The target was the CRISPR-associated endoribonuclease Cas2 from the Terrabacteria group.

Target sequence: MLVLITYDVNTQTAAGRKRLRQVAKQCVNYGQRVQNSVFECVLDAAKFREVQHKLEKIIDVEKDSLRFYLLGNNYKNKVEHIGAKASFDVEDTLII

Starting minibinder sequence: GRSLAEQGGFGRLLDRAFLRIVERLEGMPVASLSRAERDRLAEAGVEEMRRVLRRNGIPPSPEVERRIAQAFAALRVVLDRLAREQAQ

Here is the predicted structure of the unmutated complex.
């Protein structure tokens, strides 16, 4: 399956700049950079969970975020999010 | 009642809007488009995402703009892939 890995790491501190480098270093093992903070990867389910776990250990969930766009597989596209949000998520119902 | 902005949630709204845009792009003949034209489609896609946020009362913020920038980059990748696949 095609997986786009995107990340937003807080770089206001040296520790954050280190986390940014570590995230990119891991992503290179799974795919290719296609934009700033965006990697294109072709992964099976096991490799996807492996990279998700490795990146989660690197980020600061209070300051950083990861998004995984799961695209171009047999059934449907989806998005998975880990880490910081600008605000809390909405319940299951959208307001039109 | 409180708006989505007052509850502070926009991640699911953006995710749903992004996936709808991808589905729409998958149905479009994009192989004949130039890179500039594909970029304009990606811009139109993120503008639609901004409209979804506005309709749901979510104000602009640095975090929203960062998420939109990532979505723009992802839409560019989707369009480049679709164009290559359709050209076969």
């Amino acid at each position: 399956m095609l997986v786009l890995i995107t990340y937003d790491v807080n770089t206001q501190t040296a520790a954050g700049r280190k986390r940014l480098r570590q995230v990119a270093k891991q992503c290179v093992n799974y795919g290719q950079r296609v934009q700033n903070s965006v990697f294109e990867c072709v992964l099976d389910a096991a490799k996807f969970r492996e990279v998700q776990h490795k990146l989660e250990k690197i980020i600061d969930v209070e300051k950083d975020s990861l998004r995984f766009y799961l695209l171009g597989n047999n059934y449907k596209n989806k998005v998975e999010h880990i880490g910081a949000k600008a605000s809390f998520d909405v319940e299951d119902t959208l307001i039109i | 009642g409180r708006s989505l902005a007052e509850q502070g949630g926009f991640g699911r709204l953006l995710d749903r809007a992004f996936l709808r845009i991808v589905e729409r792009l998958e149905g479009m003949p994009v192989a004949s488009l130039s890179r500039a034209e594909r970029d304009r489609l990606a811009e139109a896609g993120v503008e639609e995402m901004r409209r979804v946020l506005r309709r749901n009362g979510i104000p602009p913020s640095p975090e929203v703009e960062r998420r939109i920038a990532q979505a723009f980059a992802a839409l560019r990748v989707v369009l480049d892939r679709l164009a290559r696949e359709q050209a076969q």

None of these binders was made or assayed, so every structure and every effect on binding is a prediction.

The first mutant, D15I+R16Q, was a poorer predicted binder than the starting design, which remained the template, the best design so far. In binder helix 1, Asp15 had formed a salt bridge with target Arg67 and rested against target Val79, while Arg16 only grazed target Asp92 and Leu94. The mutant could not be placed reliably on the target. Losing the aspartate was a plausible cause, although the two mutations were not separated here.

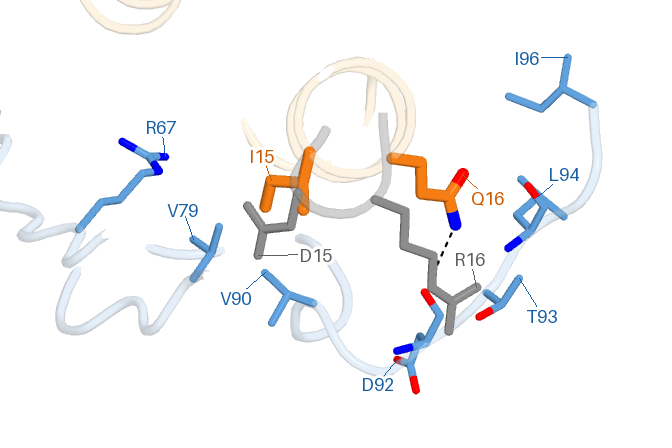
D15I+R16Q, with old side chains in gray, new ones in orange, and target residues including Arg67, Val79, Asp92 and Leu94 in blue. Each close-up shows one of several predicted models, with close polar atoms joined by dashes; only those that persist from model to model count as bonds in the text.

D15Q alone was disfavored by the calculation. Glutamine is polar, but it is longer than aspartate and has no charge to offer target Arg67, and no dependable binding mode emerged. Polarity by itself appeared insufficient at this position.

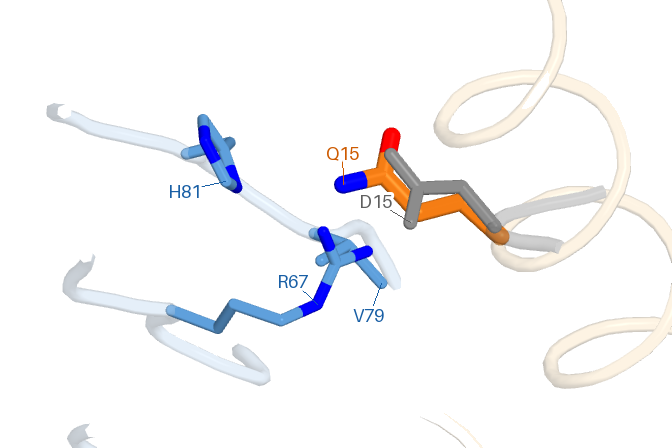
D15Q laid onto the template's pose, near target Arg67, Val79 and His81.

L13I left predicted binding about the same and was not kept. Leu13 in binder helix 1 had only brushed target Leu94, and isoleucine made no lasting contact as the binder shifted. So light a touch apparently contributed little.

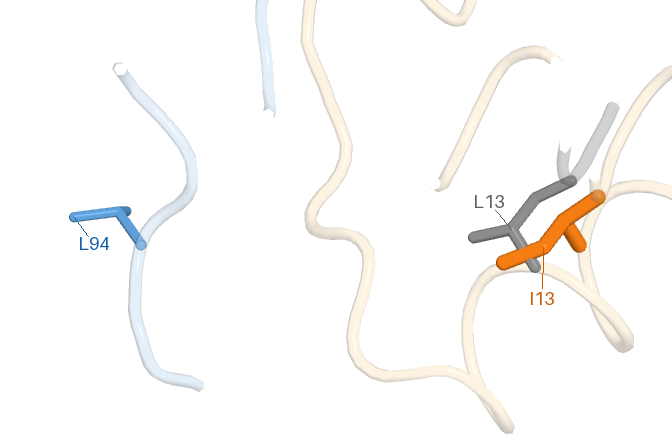
L13I beside target Leu94.

The calculation disfavored L19Q+Q70E. Leu19 in binder helix 1 had lain against target Asn77, Lys78 and Val79, while Gln70 in helix 3 met target Thr6 and hydrogen-bonded to the backbone of target Tyr7. The mutant's placement was uncertain. Either making a hydrophobic contact polar or putting a negative charge beside the target backbone could have been responsible.

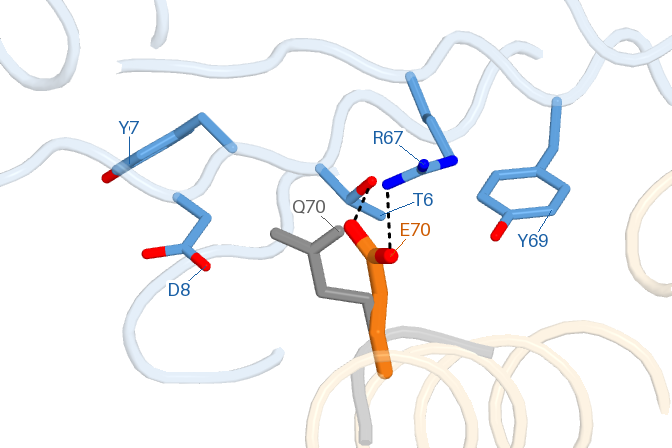
Q70E near target Thr6, Tyr7 and Asp8.

E6L+F18H, both in binder helix 1, was predicted to diminish binding. Glu6 had no regular partner, whereas Phe18 leaned on target Tyr69. With no trustworthy complex to inspect, suspicion fell on the smaller, more polar histidine ring, though the pair did not isolate it.

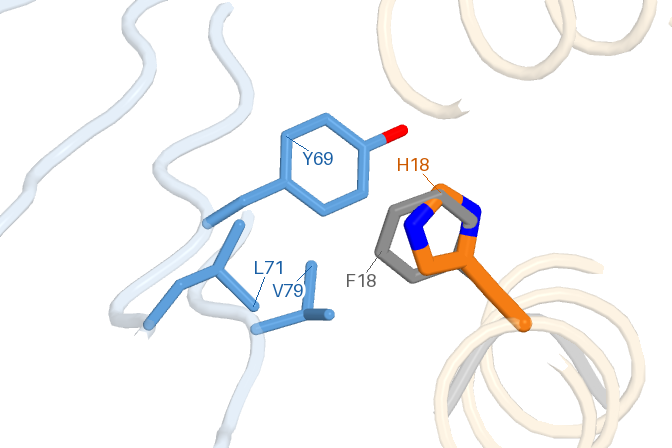
F18H laid onto the template's pose, with target Tyr69, Leu71 and Val79.

In binder helix 3, Q70G+R81K gave a poorer predicted binder, with no well-defined position on the target. Glycine removed the side chain that had reached target Thr6 and Tyr7, and it also tends to loosen helices. Lysine kept the charge of Arg81 but changed the shape presented to target Leu2. Either could have mattered.

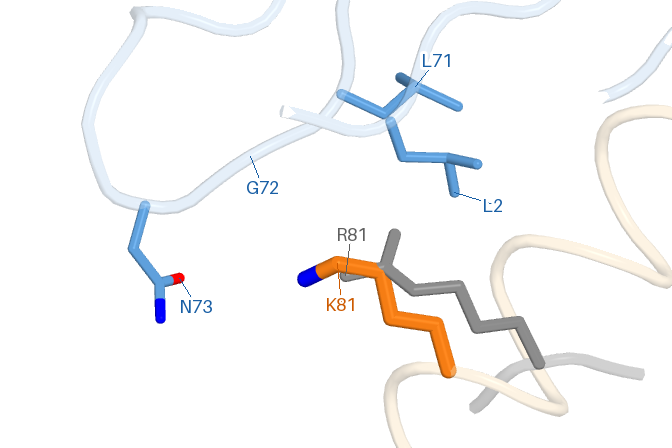
R81K near target Leu2, Leu71 and Gly72.

The calculation was essentially indifferent to Q7D+G8Q, and the template stayed as it was. In binder helix 1, position 7 lost a glancing contact with target Val90, while position 8 went from skimming target Ser87 to packing against Phe88. The binder shifted, but these exchanges along a target loop brought no net benefit.

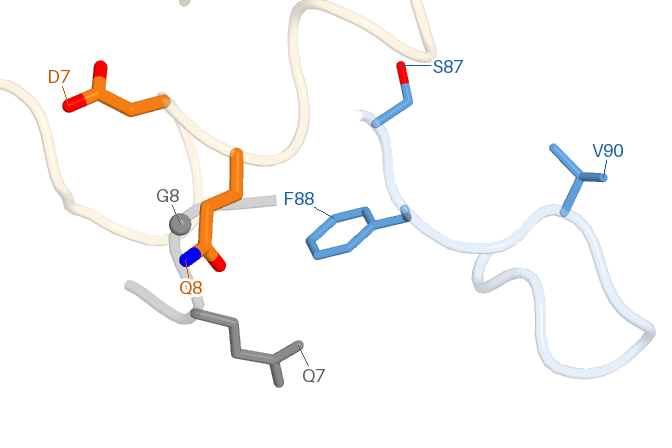
Q7D+G8Q with target Ser87, Phe88 and Val90.

V77K was predicted to diminish binding. Val77 in binder helix 3 had sat against Leu4 and Val34, hydrophobic residues of the target's strands. A long, charged lysine probably suited that patch badly, since burying a charge means stripping away its water, and no convincing complex was found.

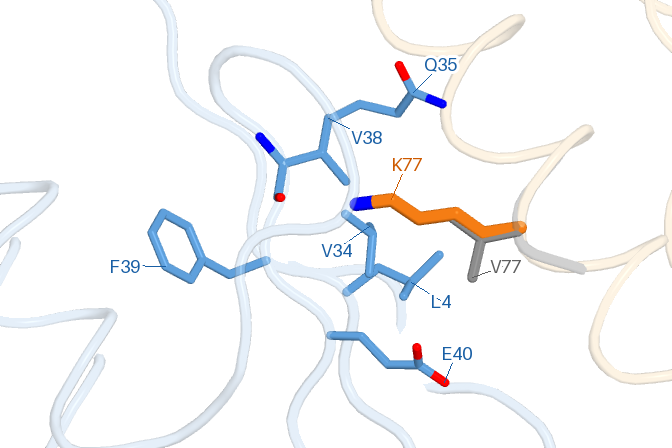
V77K laid onto the template's pose, near target Leu4, Val34 and Glu40.

A74M was strongly favored by the calculation and became the template. Ala74 in binder helix 3 had reached only target Tyr69, whereas methionine spanned target Leu4, Thr6 and Tyr69. Its long, flexible, nonpolar side chain probably filled space that alanine had left empty over the strands. The binder also shifted: its Asp15 came to rest on target Tyr69 and gave up the salt bridge to target Arg67, and its Gln70 lost the hydrogen bond to target Tyr7. Those particular polar links were evidently dispensable in the new arrangement.

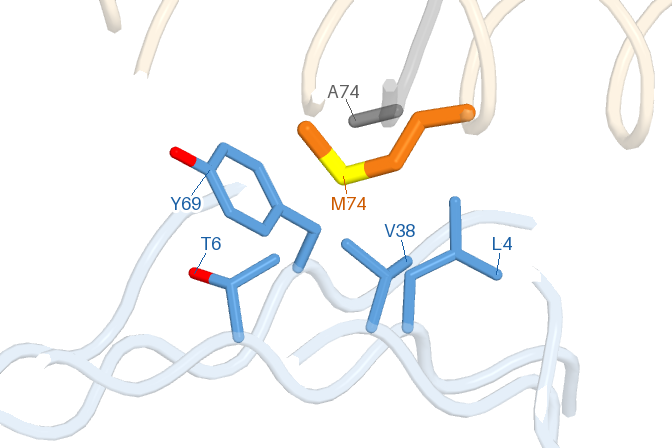
A74M among target Leu4, Thr6, Val38 and Tyr69.

Added to that template, G11S+G27R was predicted to boost binding, and both mutations were carried forward. Neither glycine in binder helix 1 had engaged the target consistently. Ser11 now lightly touched target Arg67 and His81, while Arg27 found no stable partner. The contacts did not really explain the gain. Replacing flexible glycines may have steadied the helix, but neither mutation could be credited alone.

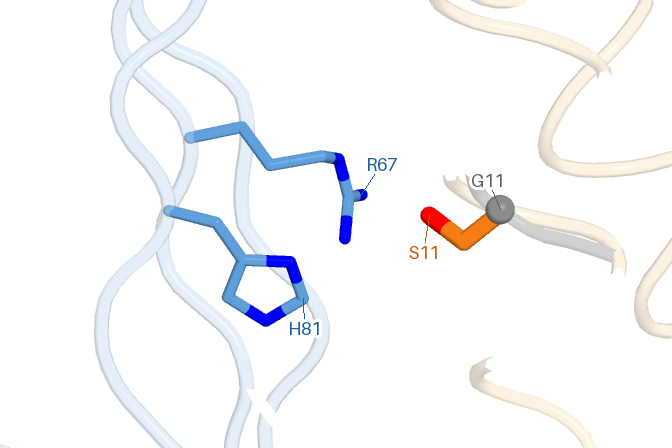
G11S near target Arg67 and His81.

L19F+A69L was a poorer predicted binder than the new template. Binder Phe19 kept leucine's contacts with target Asn77, Lys78 and Val79 and extended to Tyr69 and Leu71. In helix 3, binder Leu69 packed against target Gln35, where alanine had made a hydrogen bond through its backbone. Binder Glu26 also lost its hydrogen bond to target Asn77. The added bulk may have cost more in polar contacts than it returned in packing.

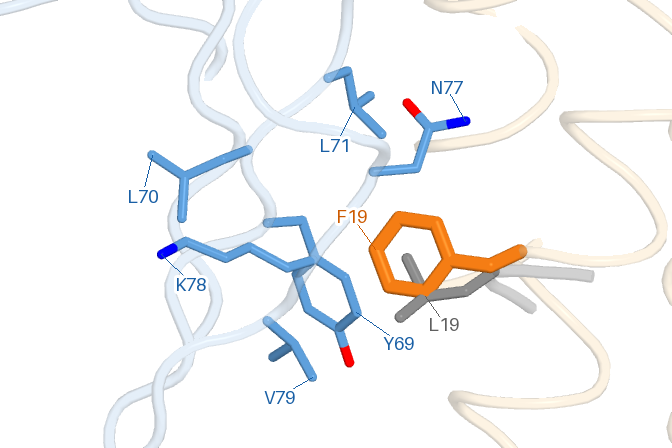
L19F with target Tyr69, Leu71, Asn77, Lys78 and Val79.

R16L+R67E was disfavored by the calculation. Binder Arg67 had lain close to the like-charged target Arg67, and glutamate turned that encounter into a salt bridge, while binder Asp15 regained its own bridge to the same arginine. Binder Leu16 settled against target Thr93 and Ile96, replacing a faint contact with Leu94. However, binder Arg81 lost a salt bridge to target Glu40 that the template had. That loss may have counted, but the contacts gave no clear explanation.

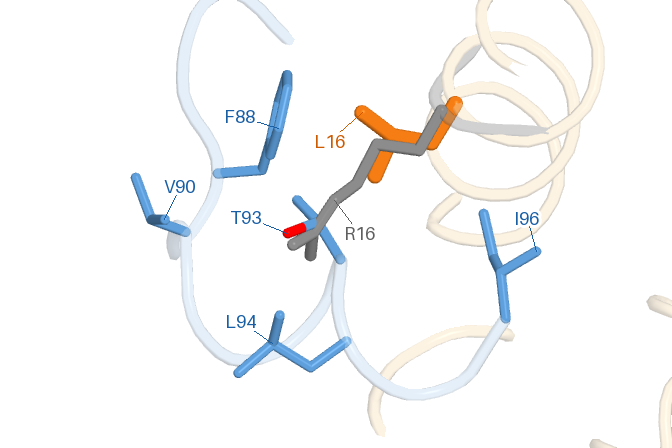
R16L near target Thr93, Leu94 and Ile96.

D15Y was predicted to diminish binding sharply. In this template, binder Asp15 hydrogen-bonded to target Tyr69 and packed against it and Val79. Tyrosine preserved the packing without the hydrogen bond, and binder Arg67 came away from target Arg67. New contacts, from binder Gln70 to the backbone of target Asn36 and from binder Met74 to target Val38, did not compensate. Together with the isoleucine and glutamine mutants, this suggested a preference for a short, acidic side chain.

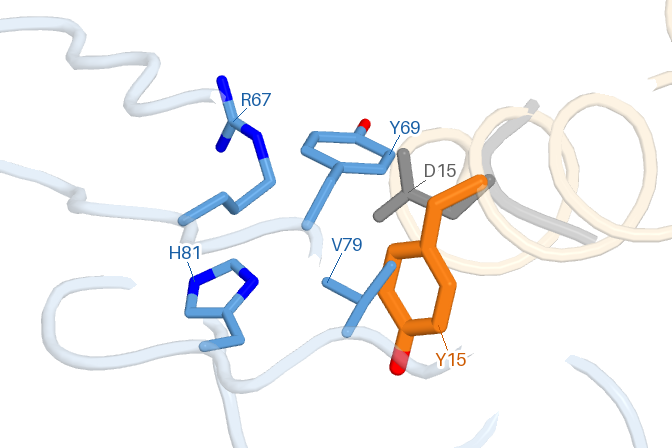
D15Y with target Arg67, Tyr69, Val79 and His81.

Q70S produced a poorer predicted binder. Binder Gln70 had by now settled against target Val38, and the shorter serine scarcely reached Val38 or Gln35. Elsewhere, binder Val77 gained contact with target Leu4, and binder Leu13 lost contact with target Leu94. Glutamine's length seemed useful even without its earlier hydrogen bond.

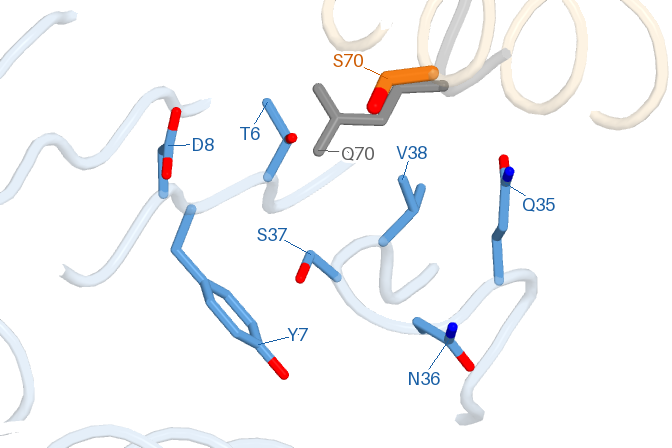
Q70S near target Thr6, Gln35 and Val38.

The calculation strongly disfavored Q70E+M74Y. The mutations put a charge where binder Gln70 had met target Val38, and a rigid ring where binder Met74 had fitted over target Leu4, Thr6 and Tyr69. No reliable bound arrangement resulted. Both changes could have disturbed the seating of helix 3, and their shares remained unknown.

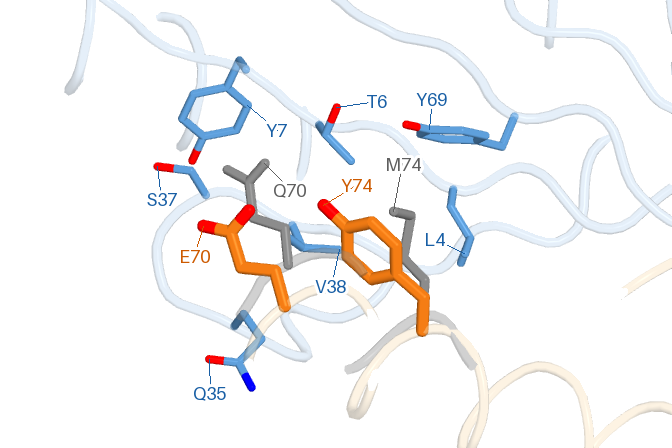
Q70E+M74Y with target Leu4, Thr6, Val38 and Tyr69.

R20A+M74A was a far poorer predicted binder. In binder helix 1, Ala20 lost the contact that arginine had made with target Ile96, and in helix 3, Ala74 kept only a slight touch on target Leu4. Binder Asp15 recovered its salt bridge to target Arg67 but no longer packed against target Tyr69. This reversed the trade seen with A74M, pointing to the missing methionine, though R20A may have added to the loss.

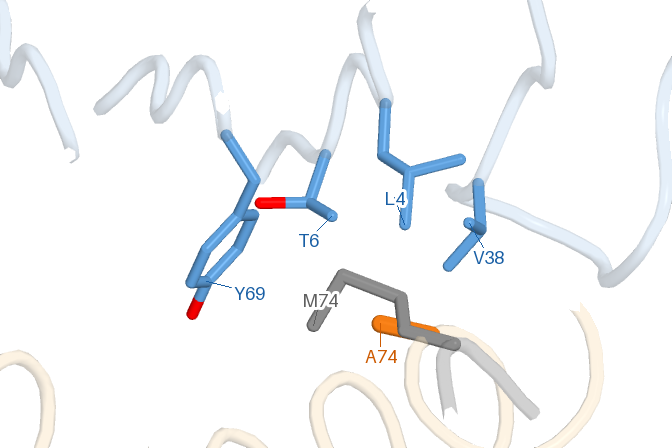
M74A, from R20A+M74A, with target Leu4, Thr6, Val38 and Tyr69.

R12P+M74A was also predicted to diminish binding greatly. Binder Ala74 again hardly reached target Leu4, and binder Asp15 again lost its packing against target Tyr69. Binder Arg12 had only skimmed target Ser87, Phe88 and Asp89; proline made no persistent contact and may have strained helix 1. In both M74A mutants, binder Val77 picked up target Leu4 without rescuing the design.

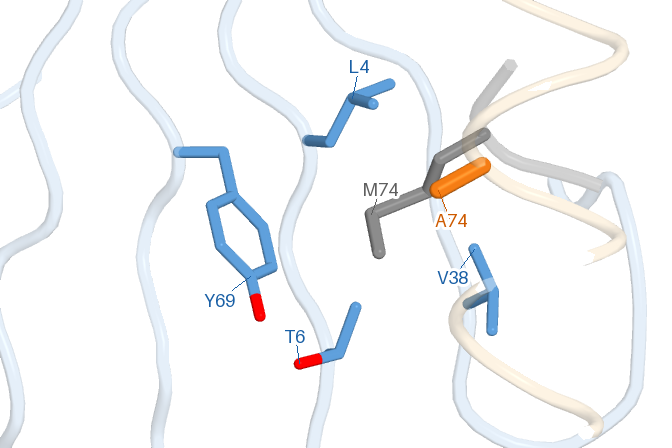
M74A, from R12P+M74A, with target Leu4, Thr6, Val38 and Tyr69.

R55V+M74Q was heavily disfavored by the calculation. Arg55 in binder helix 2 had rested against target Ile95, and the mutant had no dependable placement. Glutamine is about as long as methionine but ends in a polar amide, so length alone may not have sufficed over target Leu4, Thr6 and Tyr69. The accompanying R55V kept that inference tentative.

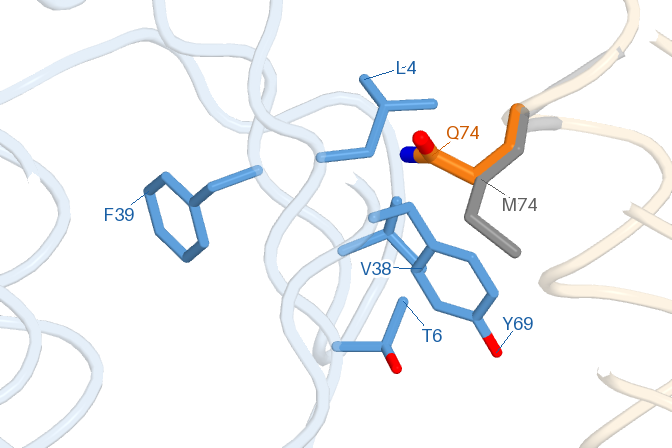
M74Q laid onto the template's pose, near target Leu4, Thr6, Val38 and Tyr69.

The best design overall was G11S+G27R+A74M, a far better predicted binder than the start, with a confidently modelled interface.

Final sequence: GRSLAEQGGFSRLLDRAFLRIVERLERMPVASLSRAERDRLAEAGVEEMRRVLRRNGIPPSPEVERRIAQAFAMLRVVLDRLAREQAQ

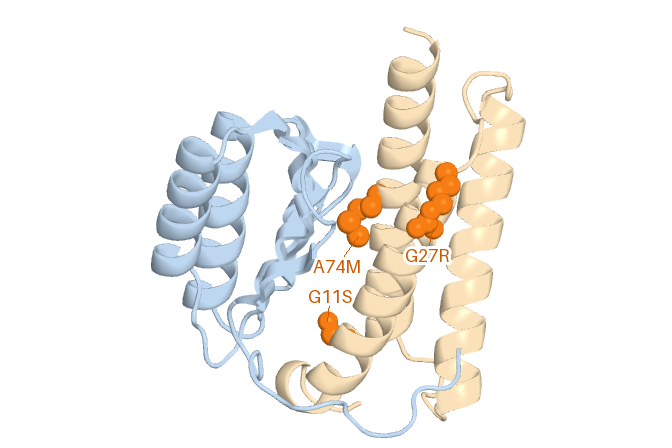
The final complex, with the target in pale blue, the binder in pale orange, and the side chains of G11S+G27R+A74M as orange spheres.

Above all, the predictions favored nonpolar packing of binder helix 3 against the target's strands. Position 74 did best with a flexible methionine across target Leu4, Thr6 and Tyr69. Beside it, position 77 did best with a compact valine against target Val34, and position 70 with a neutral glutamine long enough to reach target Val38. Salt bridges flanked this core, from binder Arg66 to target Asp8 and from binder Arg81 to target Glu40, although neither was tested in isolation.

On binder helix 1, the predictions favored a short, acidic Asp15 hydrogen-bonded to target Tyr69. Paired mutations also supported keeping aromatic Phe18 against that tyrosine and medium-sized, hydrophobic Leu19 against target Asn77, Lys78 and Val79, and replacing the glycines at 11 and 27 with serine and arginine. The calculations argued against lysine at binder position 77, neutral or bulky replacements at 15, and short or acidic side chains at 70. They also disfavored small, polar or aromatic replacements at 74, though several of these warnings rested on double mutants. An added salt bridge or a larger side chain was no guarantee of better predicted binding when contacts elsewhere gave way.